Substitutions in a minibinder against a DNA-deoxyinosine glycosylase

The target is a DNA-deoxyinosine glycosylase from Bacillota.

Target sequence: MDRIEAFEPIFGENPKILILGSMPSVKSLENMEYYGHGRNQFWRIMGDLFGFDRYDDYDLRKRMIIENNIALWDVIASCERKGSLDRDIKNAKYNDIIGFIKDNPSIDKIVLNGGKAGGIYRKQFAAYLPHLESFVLYSTSPANAIPYERKYEQWKTIKDWGINDGL

Starting binder: DLLEQIEESIEELERKYPNPDENMKEVLEKIKELAEKVERGEGTEKEQEKELVRISEELMKVEMELAEEEGLSEEGEGDYQ

Computed backbone of the complex, before any changes:
């Protein structure tokens, strides 16, 4: 079992939405990109929402979500994983989500990318953040069989949250 | 294929969480029954796709409940290849 570290958060000056996954895949760690697996639909959805291409340069894609007041992180900071497989996570240590919210008080919505992140958030963090709305959305992972159109329909609601000033 | 992905997801959930509570056990059994009906070719192609999507939605709810009870889930979710 190898100890692996998740990514540092991506965020701008005044994020409104924090999107949390559970842990980067092996492929994302190899590429050093959030959602870096080629079949993960996260960047396709973000591009369709905010006007960029999923194959655009990673720095551009990051800037686009930051400009739309979106922060990215994961619930797990580090864990032990067997080899190159995305299975058998052990000895997880969680990110300091509560501290991140304190440092970024503009965040008023938590988006959980998939049921795994959602369940961990509910168990570990939700009781300490009772005033934040949280939403568990369909996982963008290639392991999630739900058609793209259904994922997009659910995820598109975040567009209003990042720019909804007075709606 | 969506049915194959659903069946693999069910097997993985049962392996990861072998002793769910009775409510969750019932939900998983109903999901398995629905998947079996689709596997047998019940309904039109359109009806089958609709049921598989519904099953996938229910599986997400199950995964969330199980992960909440047990904490850490198996996958490095969100970025899996």
């Amino acid at each position: 079992m190898d100890r692996i570290e998740a990514f540092e958060p991506i965020f701008g000056e005044n994020p409104k939405i924090l999107i949390l996954g559970s842990m980067p895949s092996v492929k994302s760690l190899e590429n050093m990109e959030y959602y870096g697996h080629g079949r993960n639909q996260f960047w396709r959805i973000m591009g369709d929402l905010f006007g960029f291409d999923r194959y655009d340069d990673y720095d551009l894609r990051k800037r686009m979500i930051i400009e739309n007041n979106i922060a990215l992180w994961d619930v797990i900071a580090s864990c032990e994983r067997k080899g190159s497989l995305d299975r058998d996570i052990k000895n997880a240590k969680y990110n300091d989500i509560i501290g991140f919210i304190k440092d970024n008080p503009s965040i008023d919505k938590i988006v959980l990318n998939g049921g795994k992140a959602g369940g961990i958030y509910r168990k570990q963090f939700a009781a300490y953040l009772p005033h934040l709305e949280s939403f568990v959305l369909y996982s963008t992972s290639p392991a999630n069989a739900i058609p793209y159109e259904r994922k997009y329909e659910q995820w598109k609601t975040i567009k209003d949250w990042g720019i909804n000033d007075g709606l | 294929d969506l049915l194959e992905q659903i069946e693999e997801s069910i097997e993985e959930l049962e392996r990861k969480y072998p002793n769910p509570d009775e409510n969750m056990k019932e939900v998983l059994e109903k999901i398995k029954e629905l998947a079996e009906k689709v596997e047998r070719g019940e309904g039109t192609e359109k009806e089958q796709e609709k049921e598989l999507v519904r099953i996938s939605e229910e599986l997400m709810k199950v995964e969330m409940e199980l992960a909440e009870e047990e904490g850490l889930s198996e996958e490095g979710e969100g970025d899996y290849q």

All structures and binding effects here are computed estimates, which only experiments could confirm.

Step 1. What do E77L and Q81N do to the starting binder?

Prediction: Affinity increases greatly, and this variant becomes the incumbent, the design to beat. A binder with no reliable placement now has one. In its fourth helix, L77 grazes target I89 and K116, while the terminal N81 rests against target G21, M23 and Y35 and hydrogen-bonds to D74. The two substitutions share the credit.

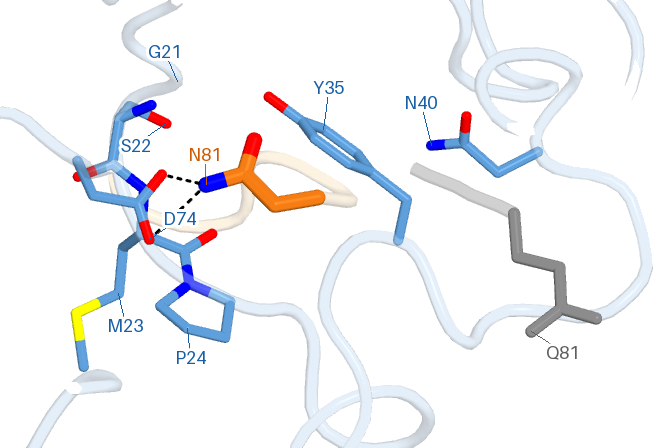
Q81N near target G21, M23, Y35 and D74, with the old binder overlaid on the new pose, the old side chain gray, the new one orange and target residues blue. Here and below, any dashes link polar atoms that lie close in one sampled model; the description keeps to bonds found in a majority of the models.

Step 2. What follows from S9A in the first helix?

Prediction: The calculation favors it, and A9 is kept. Serine hydrogen-bonds to the backbone of target A143 and touches A145; alanine gives up the bond and nestles against both. A small nonpolar group seems to suit this alanine-rich loop.

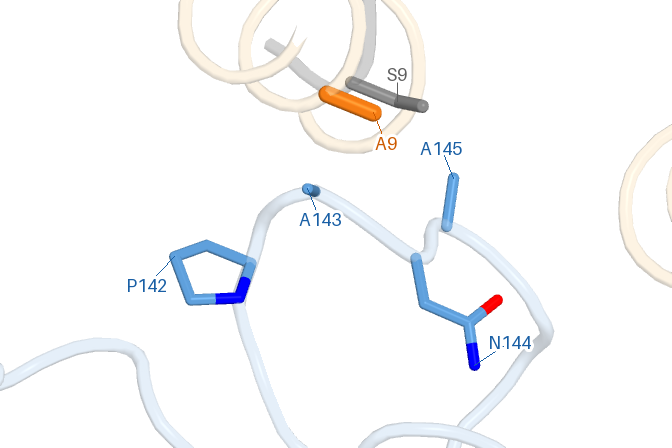
S9A beside target P142 to A145.

Step 3. How do E8K and M60F fare together?

Prediction: Affinity decreases sharply, so the incumbent stands. Lysine replaces a salt bridge to target R39 with a likely repulsion between positive charges. In the third helix, F60 extends methionine's contact with target V136 and Y138 to G115 and L137, but binder A9 and E12 lose their hold on the target's P142 to A145 loop.

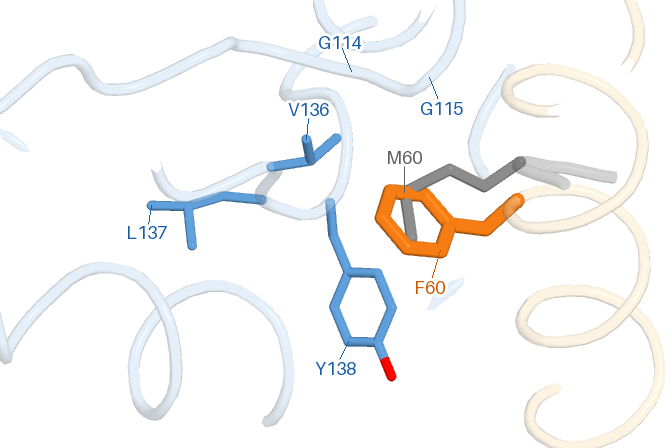
M60F with target G115 and V136 to Y138.

Step 4. Do E4D and Y80R make a difference?

Prediction: The calculation has no clear preference, and neither is kept. In these models neither position holds a steady target contact before or after, which may explain the indifference.

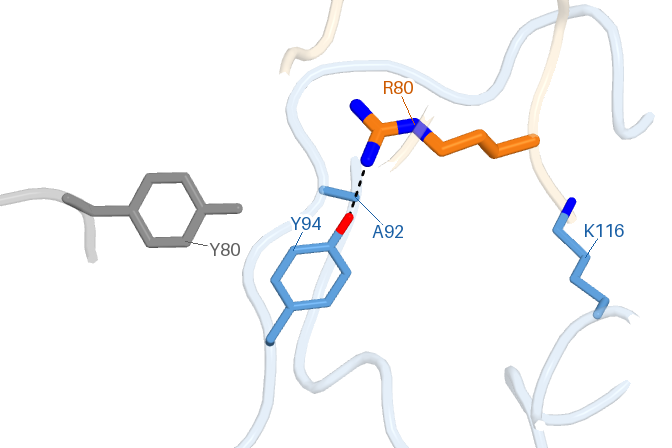
Y80R near target A92, Y94 and K116, with the old binder overlaid on the new pose.

Step 5. What about K16Q with M64F?

Prediction: This pair is favored and joins the incumbent. Methionine at 64 lies on target G115, G118 and V136; phenylalanine also covers G119 and R122. Glycines leave a helix surface exposed, plausibly making room for a flat ring. Q16 touches the target only lightly, but it removes a positive charge near target K116 and may also contribute.

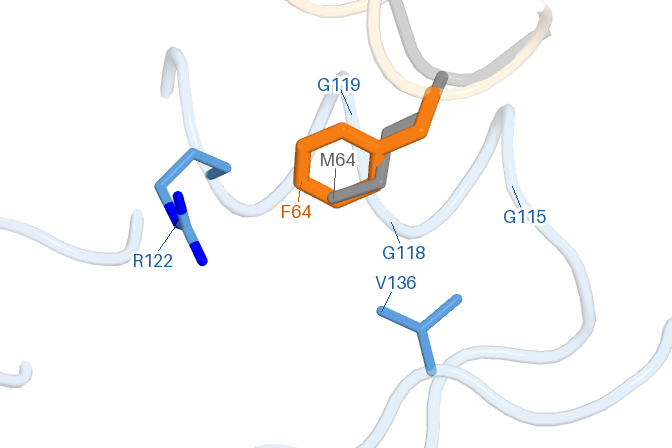
M64F with target G115, G118, G119, R122 and V136.

Step 6. How does the binder respond to A67E, E74V and Y80N?

Prediction: Affinity decreases, and all three are dropped. E67 keeps alanine's contacts with target K116 and G119 and adds I120, perhaps a tight, nonpolar setting for a carboxylate. Binder positions 74 and 80 also lose their faint contacts, so the cause is uncertain.

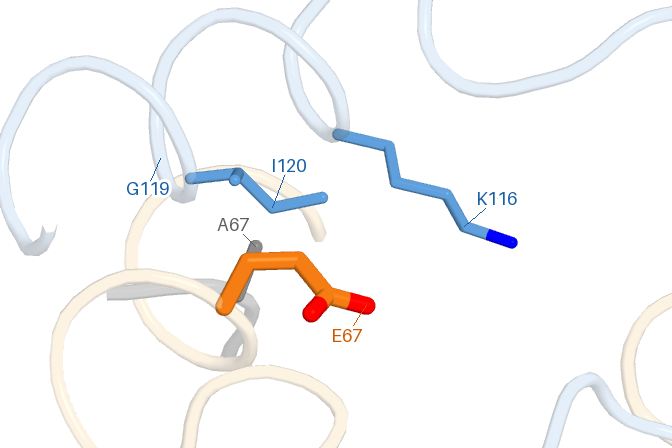
A67E with target K116, G119 and I120.

Step 7. What comes of Q5D, E8V and P18Q?

Prediction: The calculation favors the trio, which is carried forward. V8 still leans on target R39 without glutamate's salt bridge, so that pairing appears dispensable. D5 brings a negative charge to the fringe of R39, and Q18 only skims target L85 to R87, where proline sat against R87. The contacts do not clearly explain the gain.

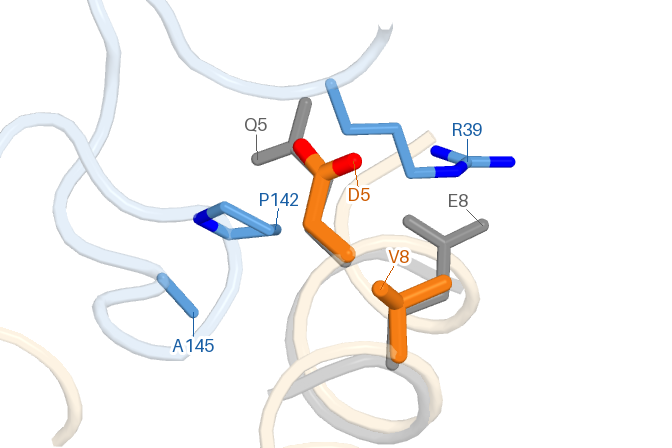
E8V and Q5D with target R39, P142 and A145.

Step 8. What happens when M60F is paired with E75H?

Prediction: The pair is disfavored and set aside. F60 lies on target G114, G115 and V136 instead of Y138, while binder E63 loses target G115 and binder Y80 loses K93. H75 gives up a faint contact with target N91. The ring at 60 may crowd its neighbors, though it is never tested alone.

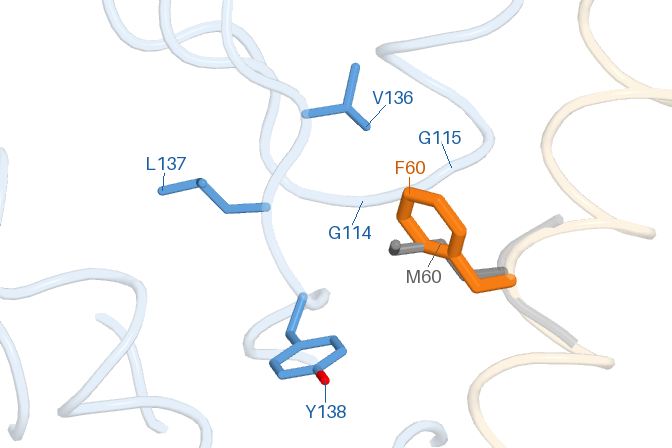
M60F with target G114, G115, V136 and Y138.

Step 9. What is the effect of E12I and F64D?

Prediction: Affinity decreases, leaving the incumbent in place. I12 touches target P142 and A143 just as glutamate does. D64 forms a salt bridge with target R122 but uncovers G115, G118 and V136. The binder shifts, and its A67 and E68 lose contacts with the same target helix. The charge pair probably cannot replace the ring's broad coverage.

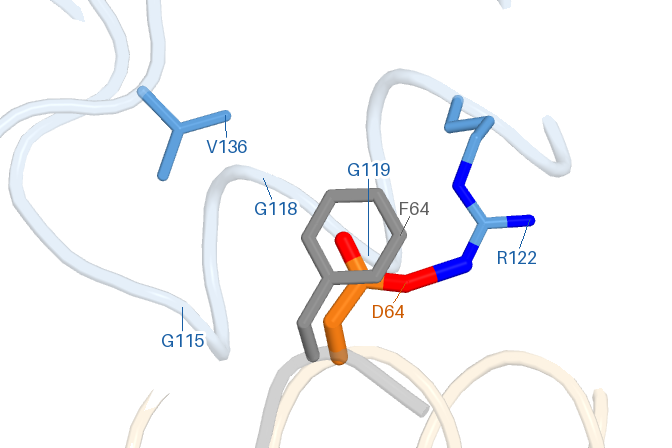
F64D with target G115, G118, G119, R122 and V136.

Step 10. And L52V, S56A and F64D together?

Prediction: These are strongly disfavored, and none is kept. V52 retains target A145 and adds I146, while A56 stays on I146. D64 holds only a salt bridge to target R122, and the shifted binder's E57 leaves target Y138. Losing the ring is a likely cause, although the smaller side chains at 52 and 56 may add to the cost.

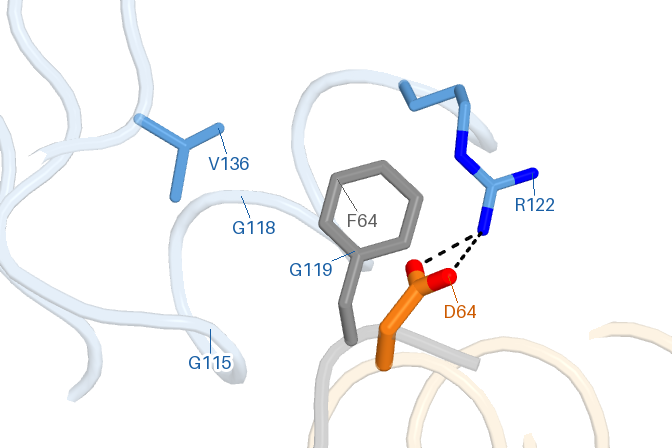
F64D with target G115, G118, G119, R122 and V136.

Step 11. What does E75A do alone?

Prediction: Affinity is about unchanged, and the incumbent remains. Glutamate only brushes target N91 and alanine makes no steady contact, so this side chain seems to contribute little.

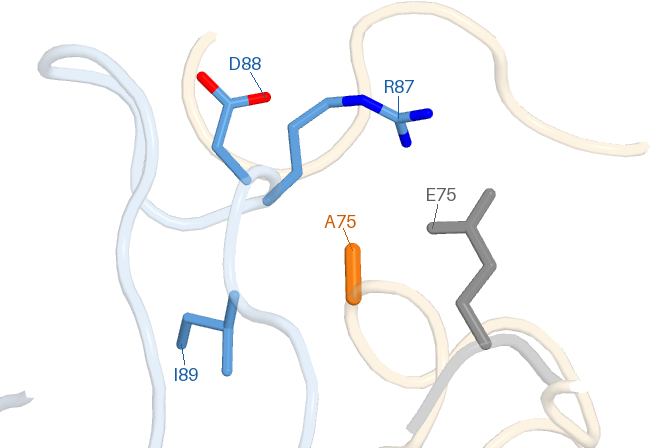
E75A near target R87, D88 and I89, with the old binder overlaid on the new pose.

Step 12. How is E12M received?

Prediction: It is neither favored nor disfavored, and is not adopted. Methionine meets target P142 and A143 as glutamate does, suggesting that this contact needs no charge. The pose shifts, and binder Y80 trades target K93 for M23 and S25.

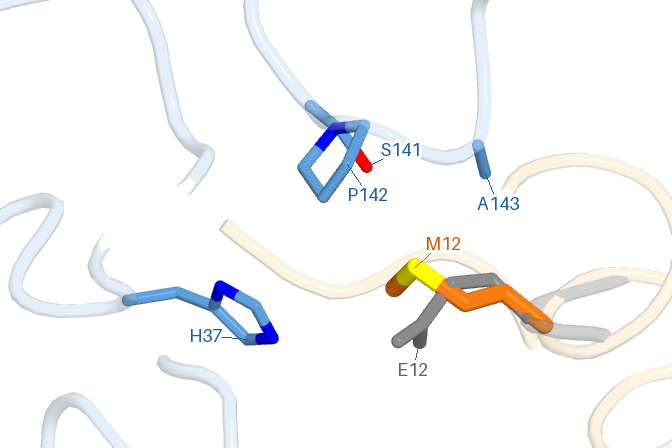
E12M with target H37, S141, P142 and A143.

Step 13. What if E12M comes with E75L?

Prediction: Again affinity holds roughly level, and the incumbent stays. M12 keeps the same partners, while L75 leaves target N91 to settle on K116. In the shifted pose, binder L77 and N81 gain contacts as E63 and Y80 lose some, possibly an even trade.

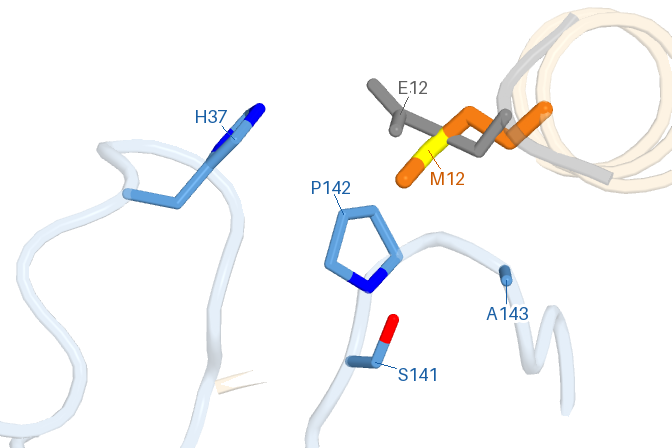
E12M with target H37, S141, P142 and A143.

Step 14. Where do R15E, L72A and E75Q lead?

Prediction: The calculation finds little difference, so none is retained. Binder position 15 only grazes target R87 with either charge, and Q75 loses the light touch on N91. Unlike leucine, A72 reaches the target as the pose shifts, touching I76 and hydrogen-bonding through its backbone to Y94, without a net predicted benefit.

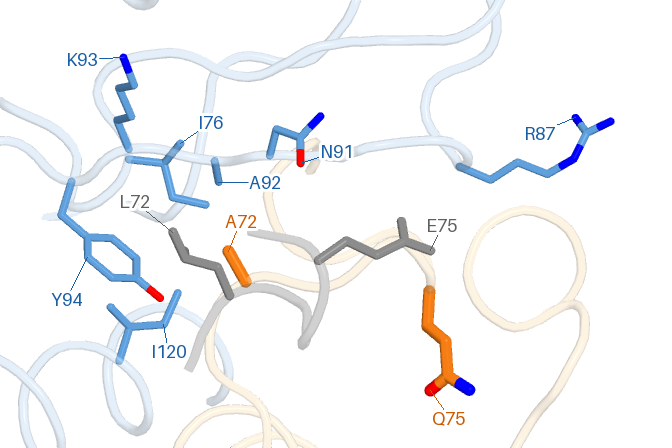
L72A and E75Q with target I76, N91 and Y94.

Step 15. What results from E49D and E57V?

Prediction: Affinity decreases steeply, and the pair is discarded. The binder can no longer be placed reliably. In the incumbent, E49 rests on target P147, and E57 both lies against and hydrogen-bonds to target Y138. Aspartate has less reach and valine's side chain cannot make that bond; either loss could matter.

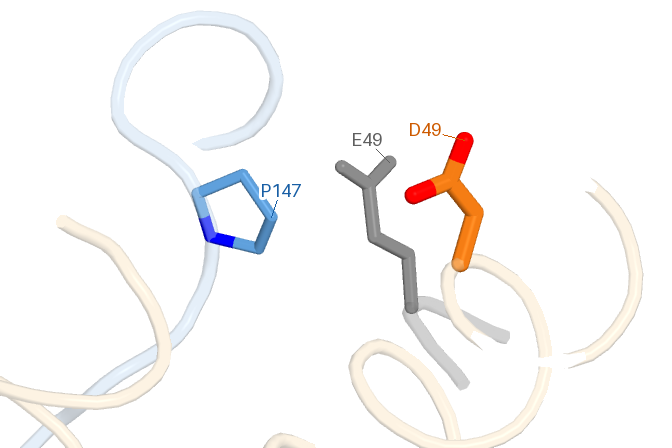
E49D near target P147, with the variant overlaid on the earlier design's pose.

Step 16. Does Y80W change the picture?

Prediction: Affinity stays much the same, and tyrosine is retained. Y80 lies on target A92 and K93 and hydrogen-bonds to their backbone, whereas tryptophan merely skims D86 and I89 in a shifted pose. The tyrosine's contacts therefore appear replaceable.

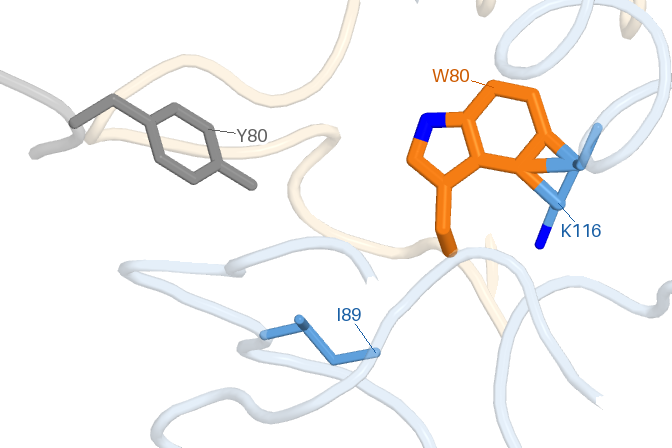
Y80W near target I89 and K116, with the old binder overlaid on the new pose.

Step 17. How do V53Q and F64D compare with the incumbent?

Prediction: The calculation strongly disfavors them, and the incumbent holds. Q53 exchanges valine's packing on target R150 for hydrogen bonds to R150 and Y138. D64 touches target G119 and pairs with R122, but the pose shifts and binder A67 and E68 again lose contacts. New polar bonds apparently fail to repay the lost packing.

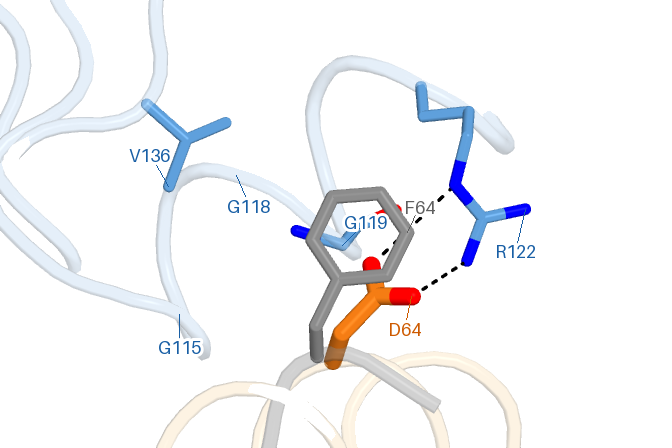
F64D with target G115, G118, G119, R122 and V136.

Step 18. What do L59Y and E75R bring?

Prediction: Affinity decreases, and neither is kept. Faint contacts with target A143 and N91, respectively, disappear, and binder Y80 leaves target K93 as the pose shifts. Y80 loses that contact in neutral steps too, so the contacts offer little explanation.

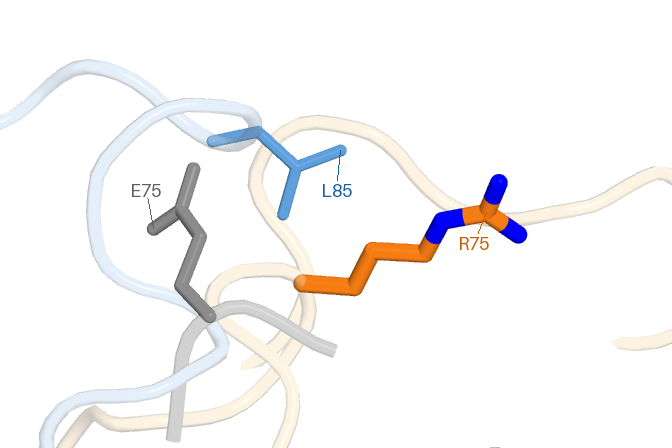
E75R near target L85, with the old binder overlaid on the new pose.

The best design overall comes from step 7 and carries Q5D, E8V, S9A, K16Q, P18Q, M64F, E77L and Q81N. Its interface is confidently modelled, and its predicted affinity is far above that of the start.

Final binder: DLLEDIEVAIEELERQYQNPDENMKEVLEKIKELAEKVERGEGTEKEQEKELVRISEELMKVEFELAEEEGLSEEGLGDYN

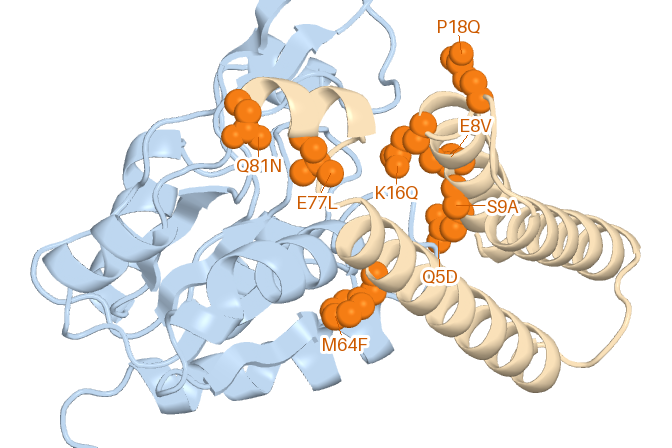
The final complex, with the target pale blue, the binder pale orange and side chains that differ from the start as orange spheres.

The predictions favor an interface carried by the binder's first and third helices. On the third, they favor aromatic F64 over the target's glycine-rich helix and V136, with small A67 nearby and E68 paired with target R122. Flexible M60 and hydrogen-bonding E57 meet target Y138, while E49, L52, V53 and S56 line target A145 to P147 and R150. These supporting residues are worth preserving, though none is tested alone.

On the first helix, the calculation favors small, nonpolar A9 against target A143 and accepts glutamate or methionine at 12. Binder V8 lies on target R39, E4 supplies a salt bridge to it, and neutral Q16 hydrogen-bonds to target K116. L77 and N81 together give the binder a defined pose, while positions 75 and 80 tolerate some variation.

The predictions argue against aspartate at 64, phenylalanine at 60, a positive charge facing target R39, and shortening both E49 and E57, though each occurs only in combined substitutions. Across these steps, they tend to favor close packing on the target's glycines and alanines over an extra salt bridge or hydrogen bond.